# Reshaping a nanobody against TusB

The surface covered here combines helix, strand and loop, with hydrophobic side chains lying among polar and charged ones. It belongs to the sulfurtransferase complex subunit TusB from Methanomassiliicoccales, and the binder is a nanobody.

Target sequence: MRSKLFIMLKSPHEFTGYDLVRSMGEGAPSAALLFEDAVLFAANAKKGKEIGSVVKDVYVIKDDWEARGLPLAMPGFKIVDYSEAVDLIMERFEQTITV

Starting nanobody: QVQLQESGGGLVQPGGSLRLSCIASGRTDNINVFGWFRQVPGKERTFVSGILLIIGRPYYVNSVKGRFTISRDRAKNTVYLQMNSLKPEDTAVYYCAAKQDYDTYAYWGQGTQVTVSS

The two are predicted to dock like this:
Amino acid sequence: MRSKLFIMLKSPHEFTGYDLVRSMGEGAPSAALLFEDAVLFAANAKKGKEIGSVVKDVYVIKDDWEARGLPLAMPGFKIVDYSEAVDLIMERFEQTITV
Amino acid sequence: QVQLQESGGGLVQPGGSLRLSCIASGRTDNINVFGWFRQVPGKERTFVSGILLIIGRPYYVNSVKGRFTISRDRAKNTVYLQMNSLKPEDTAVYYCAAKQDYDTYAYWGQGTQVTVSS
Repeated sequence: MRSKLFIMLKSPHEFTGYDLVRSMGEGAPSAALLFEDAVLFAANAKKGKEIGSVVKDVYVIKDDWEARGLPLAMPGFKIVDYSEAVDLIMERFEQTITV
Repeated sequence: QVQLQESGGGLVQPGGSLRLSCIASGRTDNINVFGWFRQVPGKERTFVSGILLIIGRPYYVNSVKGRFTISRDRAKNTVYLQMNSLKPEDTAVYYCAAKQDYDTYAYWGQGTQVTVSS
């Protein structure tokens, strides 16, 4: 089974891809990598739990997270810098899917 | 399918400059990232600079910030790495890489040698 990294840019308010992420990630190691306004999933426990229920791991890009200055509501989400994010995209996961 | 073709490596003195080019051909419409990596013999390949194409934002490792500039010419499907103020520790084989949505693997160029020496 192929590991999948879902690249997310949309805010929790805009994001509508839960069923797609669930179905494409089923039976395979899957994670989400949050850029831009998608980092706000980490500041909203309800929305964070919703996305955390459809992937195994959630990564949050450090620069976008710090720029917003909000308290972390999802302590299980992993803050990563760009070097770590490139490693995830290029080396750690077999497929990347922008949702 | 994406094919990547690198050029611009060479021998340069410390403090000098080089401009690397990476031309992408084939199906380039769903690439989500371009990156430059470098590898010193006996060490793992490491990230240097990249562009996340959906937002157009450049990224750099700290050791090259202020000295290297990544840019893109959309009309030519070309990504550049302008390398200024080169140091001996920048000596490496430089690789261009790209990843597309839904592809199983990243695409890599063959590498171009950059040597910074007196």

All structures and binding effects here are model predictions, and experiments might show something different. Residues are numbered sequentially along each chain, not by an antibody scheme. Each round makes a replacement in the nanobody and compares it with the baseline, the best design up to that point.

## Round 1: Leu52→Phe

Leu52 lies in CDR2. The model cannot place the starting nanobody reliably, so the leucine has no known partners. With phenylalanine, predicted binding is improved, and this design becomes the baseline. The ring rests against target Phe35 and Ile89. A larger, aromatic side chain probably gives the loop a hydrophobic anchor.

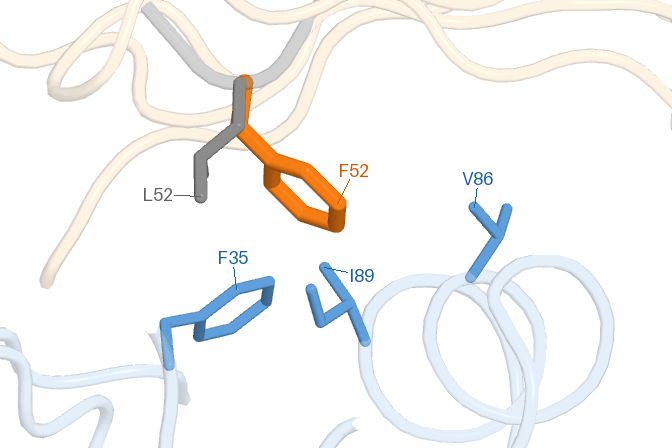
Leu52→Phe, with the old side chain in gray, the new one in orange, and target Phe35, Val86 and Ile89 in blue. In every panel, a dashed line is a polar contact in that particular model; the discussion ignores those that don't recur across predictions.

## Round 2: Thr104→Asp

Thr104, in CDR3, leans against target Arg2. Predicted binding is essentially unchanged by aspartate, so threonine stays. The carboxylate forms a salt bridge with target Arg2 and a hydrogen bond to target Gln95, while some contacts shift elsewhere. These bonds may only repay the cost of taking a charge out of water.

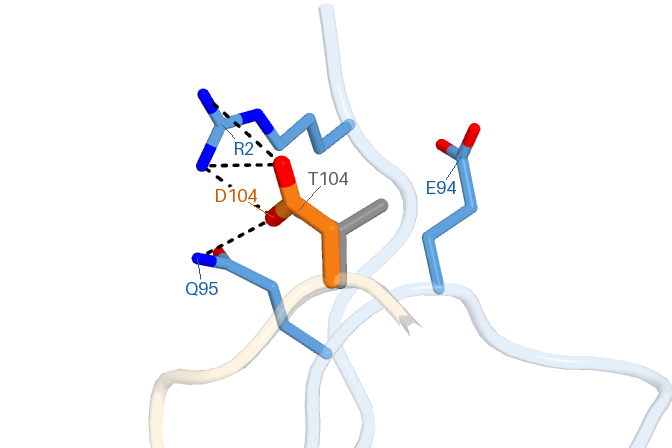
Thr104→Asp beside target Arg2, Glu94 and Gln95.

## Round 3: Asn32→Arg

In CDR1, Asn32 hydrogen-bonds to target Thr96. By the model, the arginine variant is about as likely to bind, and it is not kept. The longer side chain bonds to target Thr98 instead, apparently an even trade.

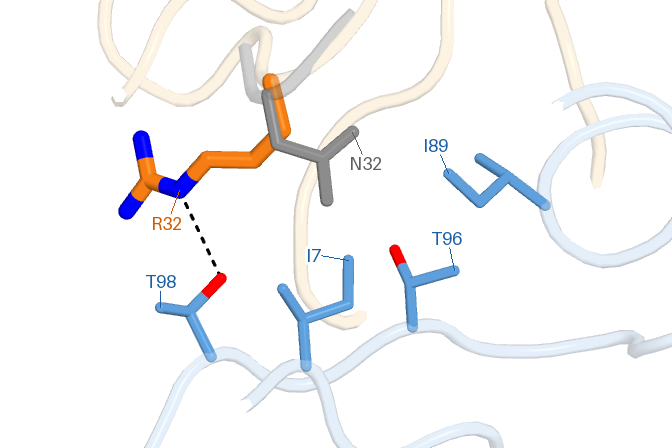
Asn32→Arg near target Ile7, Ile89, Thr96 and Thr98.

## Round 4: Asp101→Glu

Asp101 of CDR3 touches target Ile97 and hydrogen-bonds to both the backbone and side chain of target Thr98. Predicted affinity holds level with glutamate, and the baseline stands. Glutamate preserves these interactions and lies closer against Thr98, although nanobody Lys99 loses touch with target Thr96, and nanobody Tyr102 with target Met24. The longer acid seems tolerable in this setting.

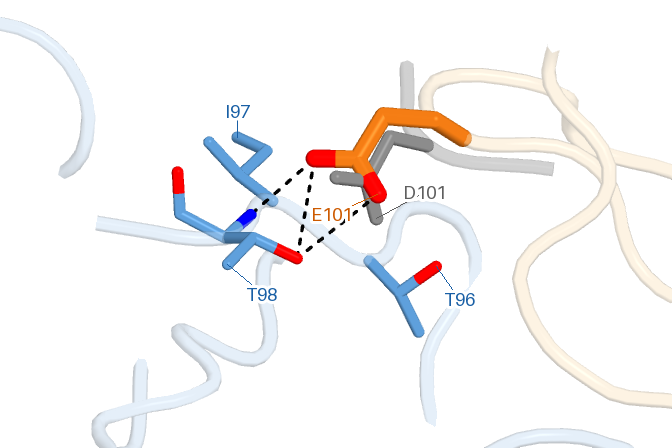
Asp101→Glu alongside target Thr96, Ile97 and Thr98.

## Round 5: Asp101→Arg

The same aspartate, bonded to target Thr98, now becomes arginine. The modelled interaction gets weaker, so Asp101 remains. No reliable binding arrangement emerges, leaving no contacts to inspect. A bulky hydrogen-bond donor presumably cannot stand in for a carboxylate acceptor.

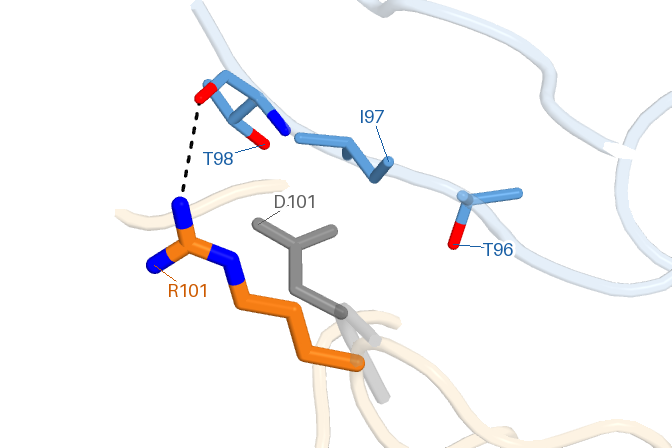
Asp101→Arg with target Thr96, Ile97 and Thr98.

## Round 6: Val33→Leu

Val33, in CDR1, only grazes target Ile89. Predicted affinity rises with leucine, which joins Phe52 in the baseline. Leu33 reaches Val86, Ile89 and Met90 on a target helix, likely filling space that valine leaves open.

The surroundings adjust too. Nanobody Trp108 meets target Met90, and nanobody Asp101 meets target Thr96. Nanobody Lys99 switches its hydrogen bonding from the target backbone at Ile89 and Phe93 to that at Glu94.

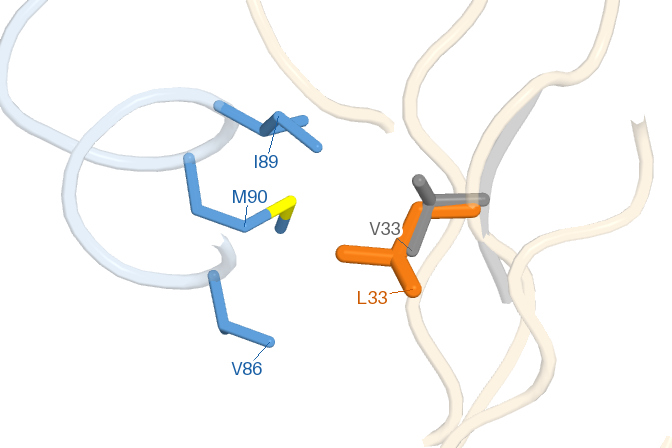
Val33→Leu facing target Val86, Ile89 and Met90.

## Round 7: Ile55→Leu

Ile55 of CDR2 sits against target Leu9 and Glu36. The modelled interaction is about as strong with leucine, so isoleucine is retained. Leu55 keeps both partners and adds target Phe35. With size and hydrophobicity conserved, the branching seems to matter little.

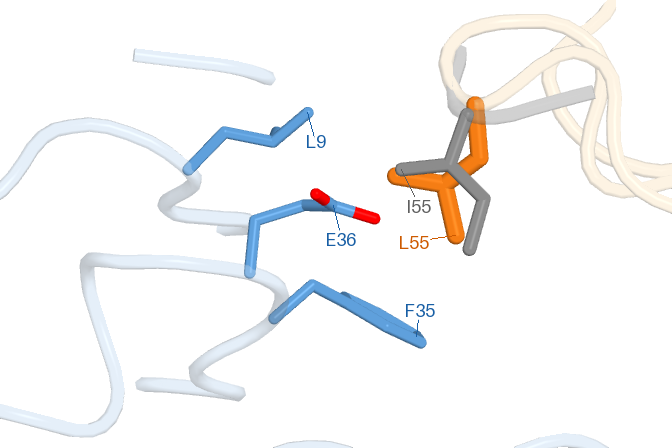
Ile55→Leu near target Leu9, Phe35 and Glu36.

## Round 8: Asp103→Ala

Asp103, in CDR3, makes only glancing contact with target Glu94 and Gln95. With alanine, the nanobody is much more likely to bind, by the model, and the replacement is carried forward.

The contacts do not explain this. Ala103 is just as peripheral, while nanobody Ile55 loses target Leu9 and nanobody Lys99 loses target Met90. Removing a negative charge near target Glu94 may relieve repulsion, or alanine may suit the loop's shape better.

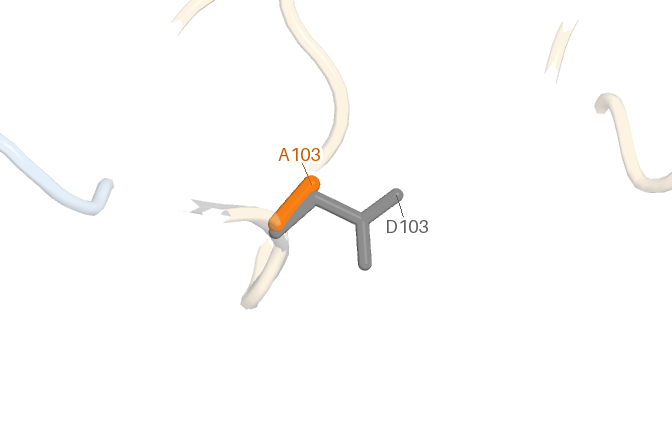
Asp103→Ala, with no target residue close enough to be drawn.

## Round 9: Thr104→Asp

Now next to Ala103, Thr104 both touches and hydrogen-bonds to target Arg2. Aspartate leaves predicted affinity about where it was and is set aside. It again forms the salt bridge to target Arg2 and the bond to target Gln95, which appear no more valuable than threonine's interactions.

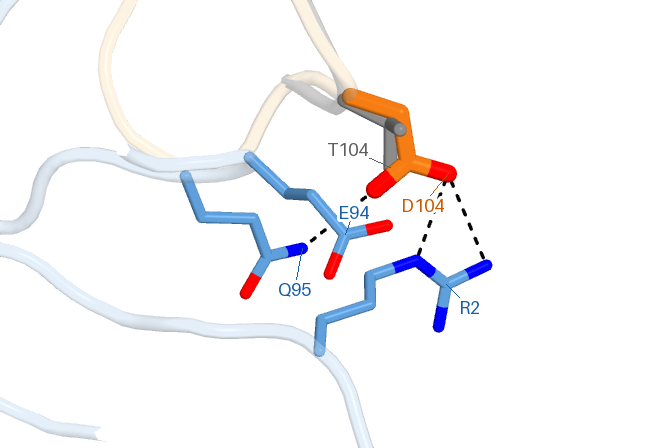
Thr104→Asp with target Arg2, Glu94 and Gln95.

## Round 10: Asn32→Val

In the present baseline, Asn32 touches target Ile7 as well as bonding to target Thr96. The modelled interaction gets stronger with valine, and Val32 enters the baseline. It gives up the hydrogen bond but nestles against target Ile7 and Ile89. Since arginine's alternative hydrogen bond brought no gain, this site probably rewards nonpolar contact more than polar pairing.

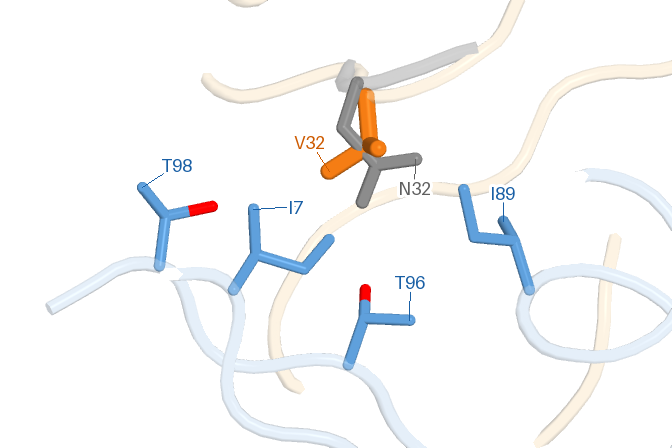
Asn32→Val among target Ile7, Ile89, Thr96 and Thr98.

## Round 11: Tyr102→Arg

Tyr102 of CDR3 lies against target Met24 and Ile97, while its backbone hydrogen-bonds to target Gln95 and the backbone of target Thr96. Predicted affinity falls sharply with arginine, so tyrosine stays.

The backbone bonds and the Ile97 contact survive, but the Met24 contact goes. Nanobody Val32 also loses both isoleucine partners, and nanobody Asp101 its bond to target Thr96. The ring likely helps seat the neighboring residues in a way that a flexible, charged chain cannot.

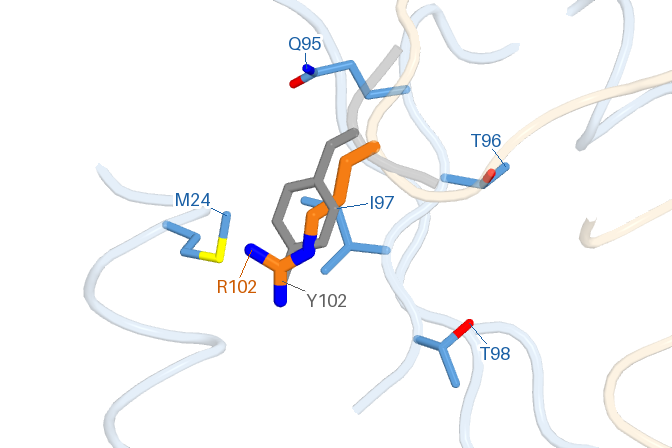
Tyr102→Arg near target Met24, Gln95, Thr96, Ile97 and Thr98.

## Round 12: Thr104→Asp

With Val32 in place, Thr104 still touches and bonds to target Arg2. Predicted binding is once more about unchanged, and the baseline keeps threonine. Aspartate makes the same links to target Arg2 and Gln95 as before. Across these backgrounds, an attractive-looking salt bridge yields no evident advantage.

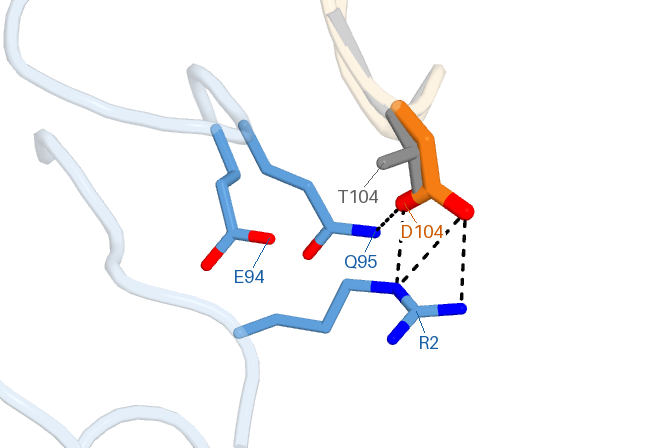
Thr104→Asp next to target Arg2, Glu94 and Gln95.

## Round 13: Asp101→Glu

Asp101 now lies along target Thr96, Ile97 and Thr98, hydrogen-bonding to both threonines. This time, predicted binding is greatly reduced, and glutamate is dropped.

Glu101 holds only target Thr98. Nanobody Val32 shifts from target Ile7 and Ile89 to Thr96, which nanobody Lys99 no longer touches. The more closely fitted interface probably cannot absorb the extra methylene tolerated in round 4. A neutral replacement need not stay neutral as a design changes.

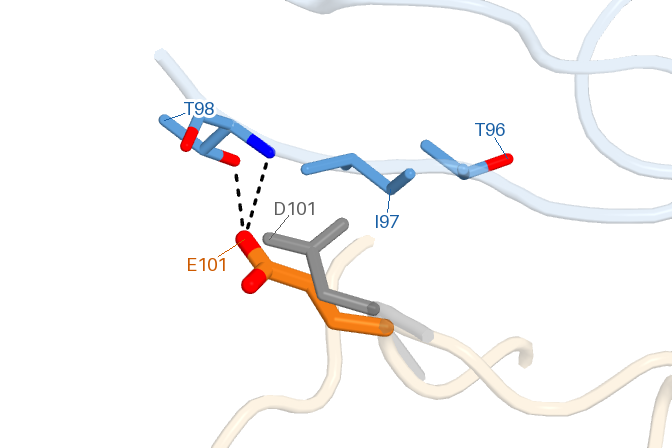
Asp101→Glu beside target Thr96, Ile97 and Thr98.

## Round 14: Asn30→Gly

Asn30, in CDR1, has no persistent partner on the target. The model finds the glycine variant about equally likely to bind, and asparagine remains. Glycine makes no lasting contact either, consistent with a position outside the interface.

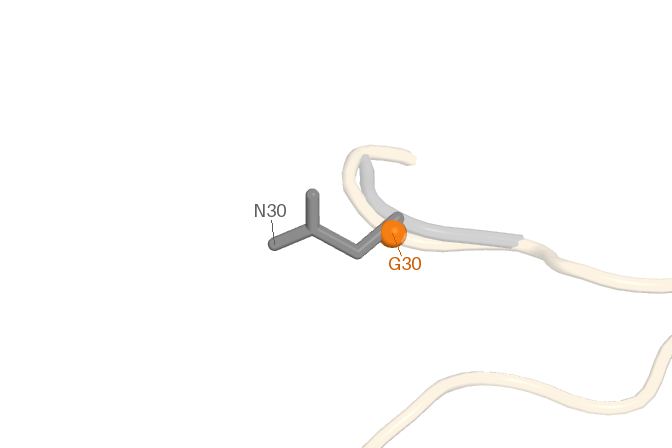
Asn30→Gly, with no target residue near enough to show.

## Round 15: Tyr59→Val

Tyr59 of CDR2 rests on target Tyr82. Predicted affinity scarcely moves with valine, leaving the baseline as it is. Val59 still reaches Tyr82, suggesting that this contact does not need an aromatic ring.

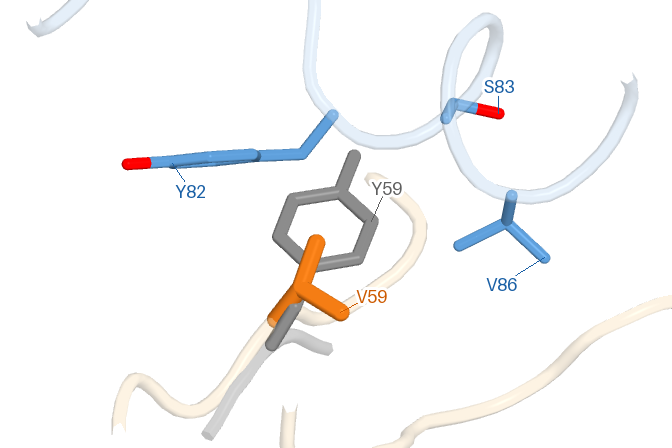
Tyr59→Val near target Tyr82, Ser83 and Val86.

## Round 16: Ile55→Arg

Ile55 now contacts target Phe35 and Glu36. With arginine, the modelled interaction gets much weaker, and isoleucine is kept. Arg55 forms a salt bridge with target Glu36 but leaves Phe35. Given that leucine was tolerated, hydrophobic contact here seems worth more than an ion pair.

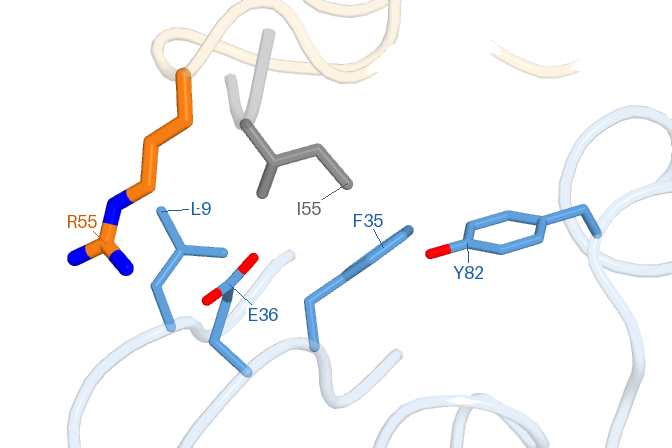
Ile55→Arg among target Leu9, Phe35, Glu36 and Tyr82.

## The resulting design

The best design carries Asn32→Val + Val33→Leu + Leu52→Phe + Asp103→Ala. By the model, it is far more likely to bind than the starting nanobody, and its interface is predicted with confidence.

Final nanobody: QVQLQESGGGLVQPGGSLRLSCIASGRTDNIVLFGWFRQVPGKERTFVSGIFLIIGRPYYVNSVKGRFTISRDRAKNTVYLQMNSLKPEDTAVYYCAAKQDYATYAYWGQGTQVTVSS

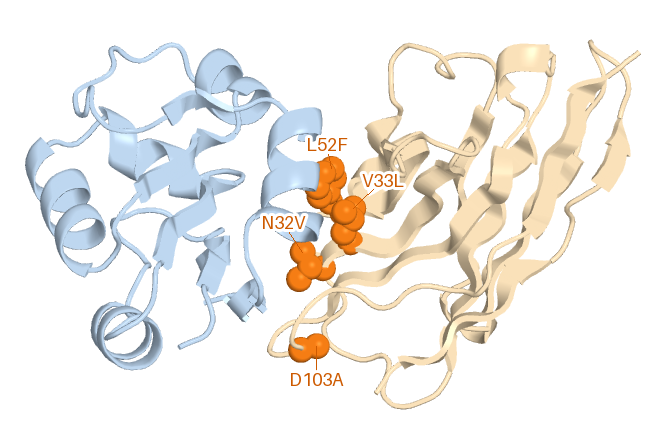
The whole final complex, with the target in pale blue, the nanobody in pale orange, and side chains that differ from the start as orange spheres.

## What TusB wants from a binder

The predictions favor hydrophobic coverage of target Ile7, Phe35, Val86, Ile89 and Met90. On the nanobody, that means valine at 32, leucine at 33, phenylalanine at 52, and isoleucine or leucine at 55. Nanobody Phe37, Phe47, Ile54 and Trp108 add nonpolar contact, and Arg57 pairs with target Glu36 and Asp64, though none of these was varied.

Along target residues 94 to 98, the predictions favor a closely fitted CDR3. It has a short acid at 101 for the target's threonines, tyrosine at 102 reaching target Met24 and Ile97, and alanine rather than aspartate at 103. Nanobody positions 30, 59 and 104 accept the alternatives tried.

The model disfavors arginine at nanobody positions 55, 101 and 102, and glutamate at 101 once the surrounding fit is close. Above all, it argues against giving up hydrophobic contact for a salt bridge.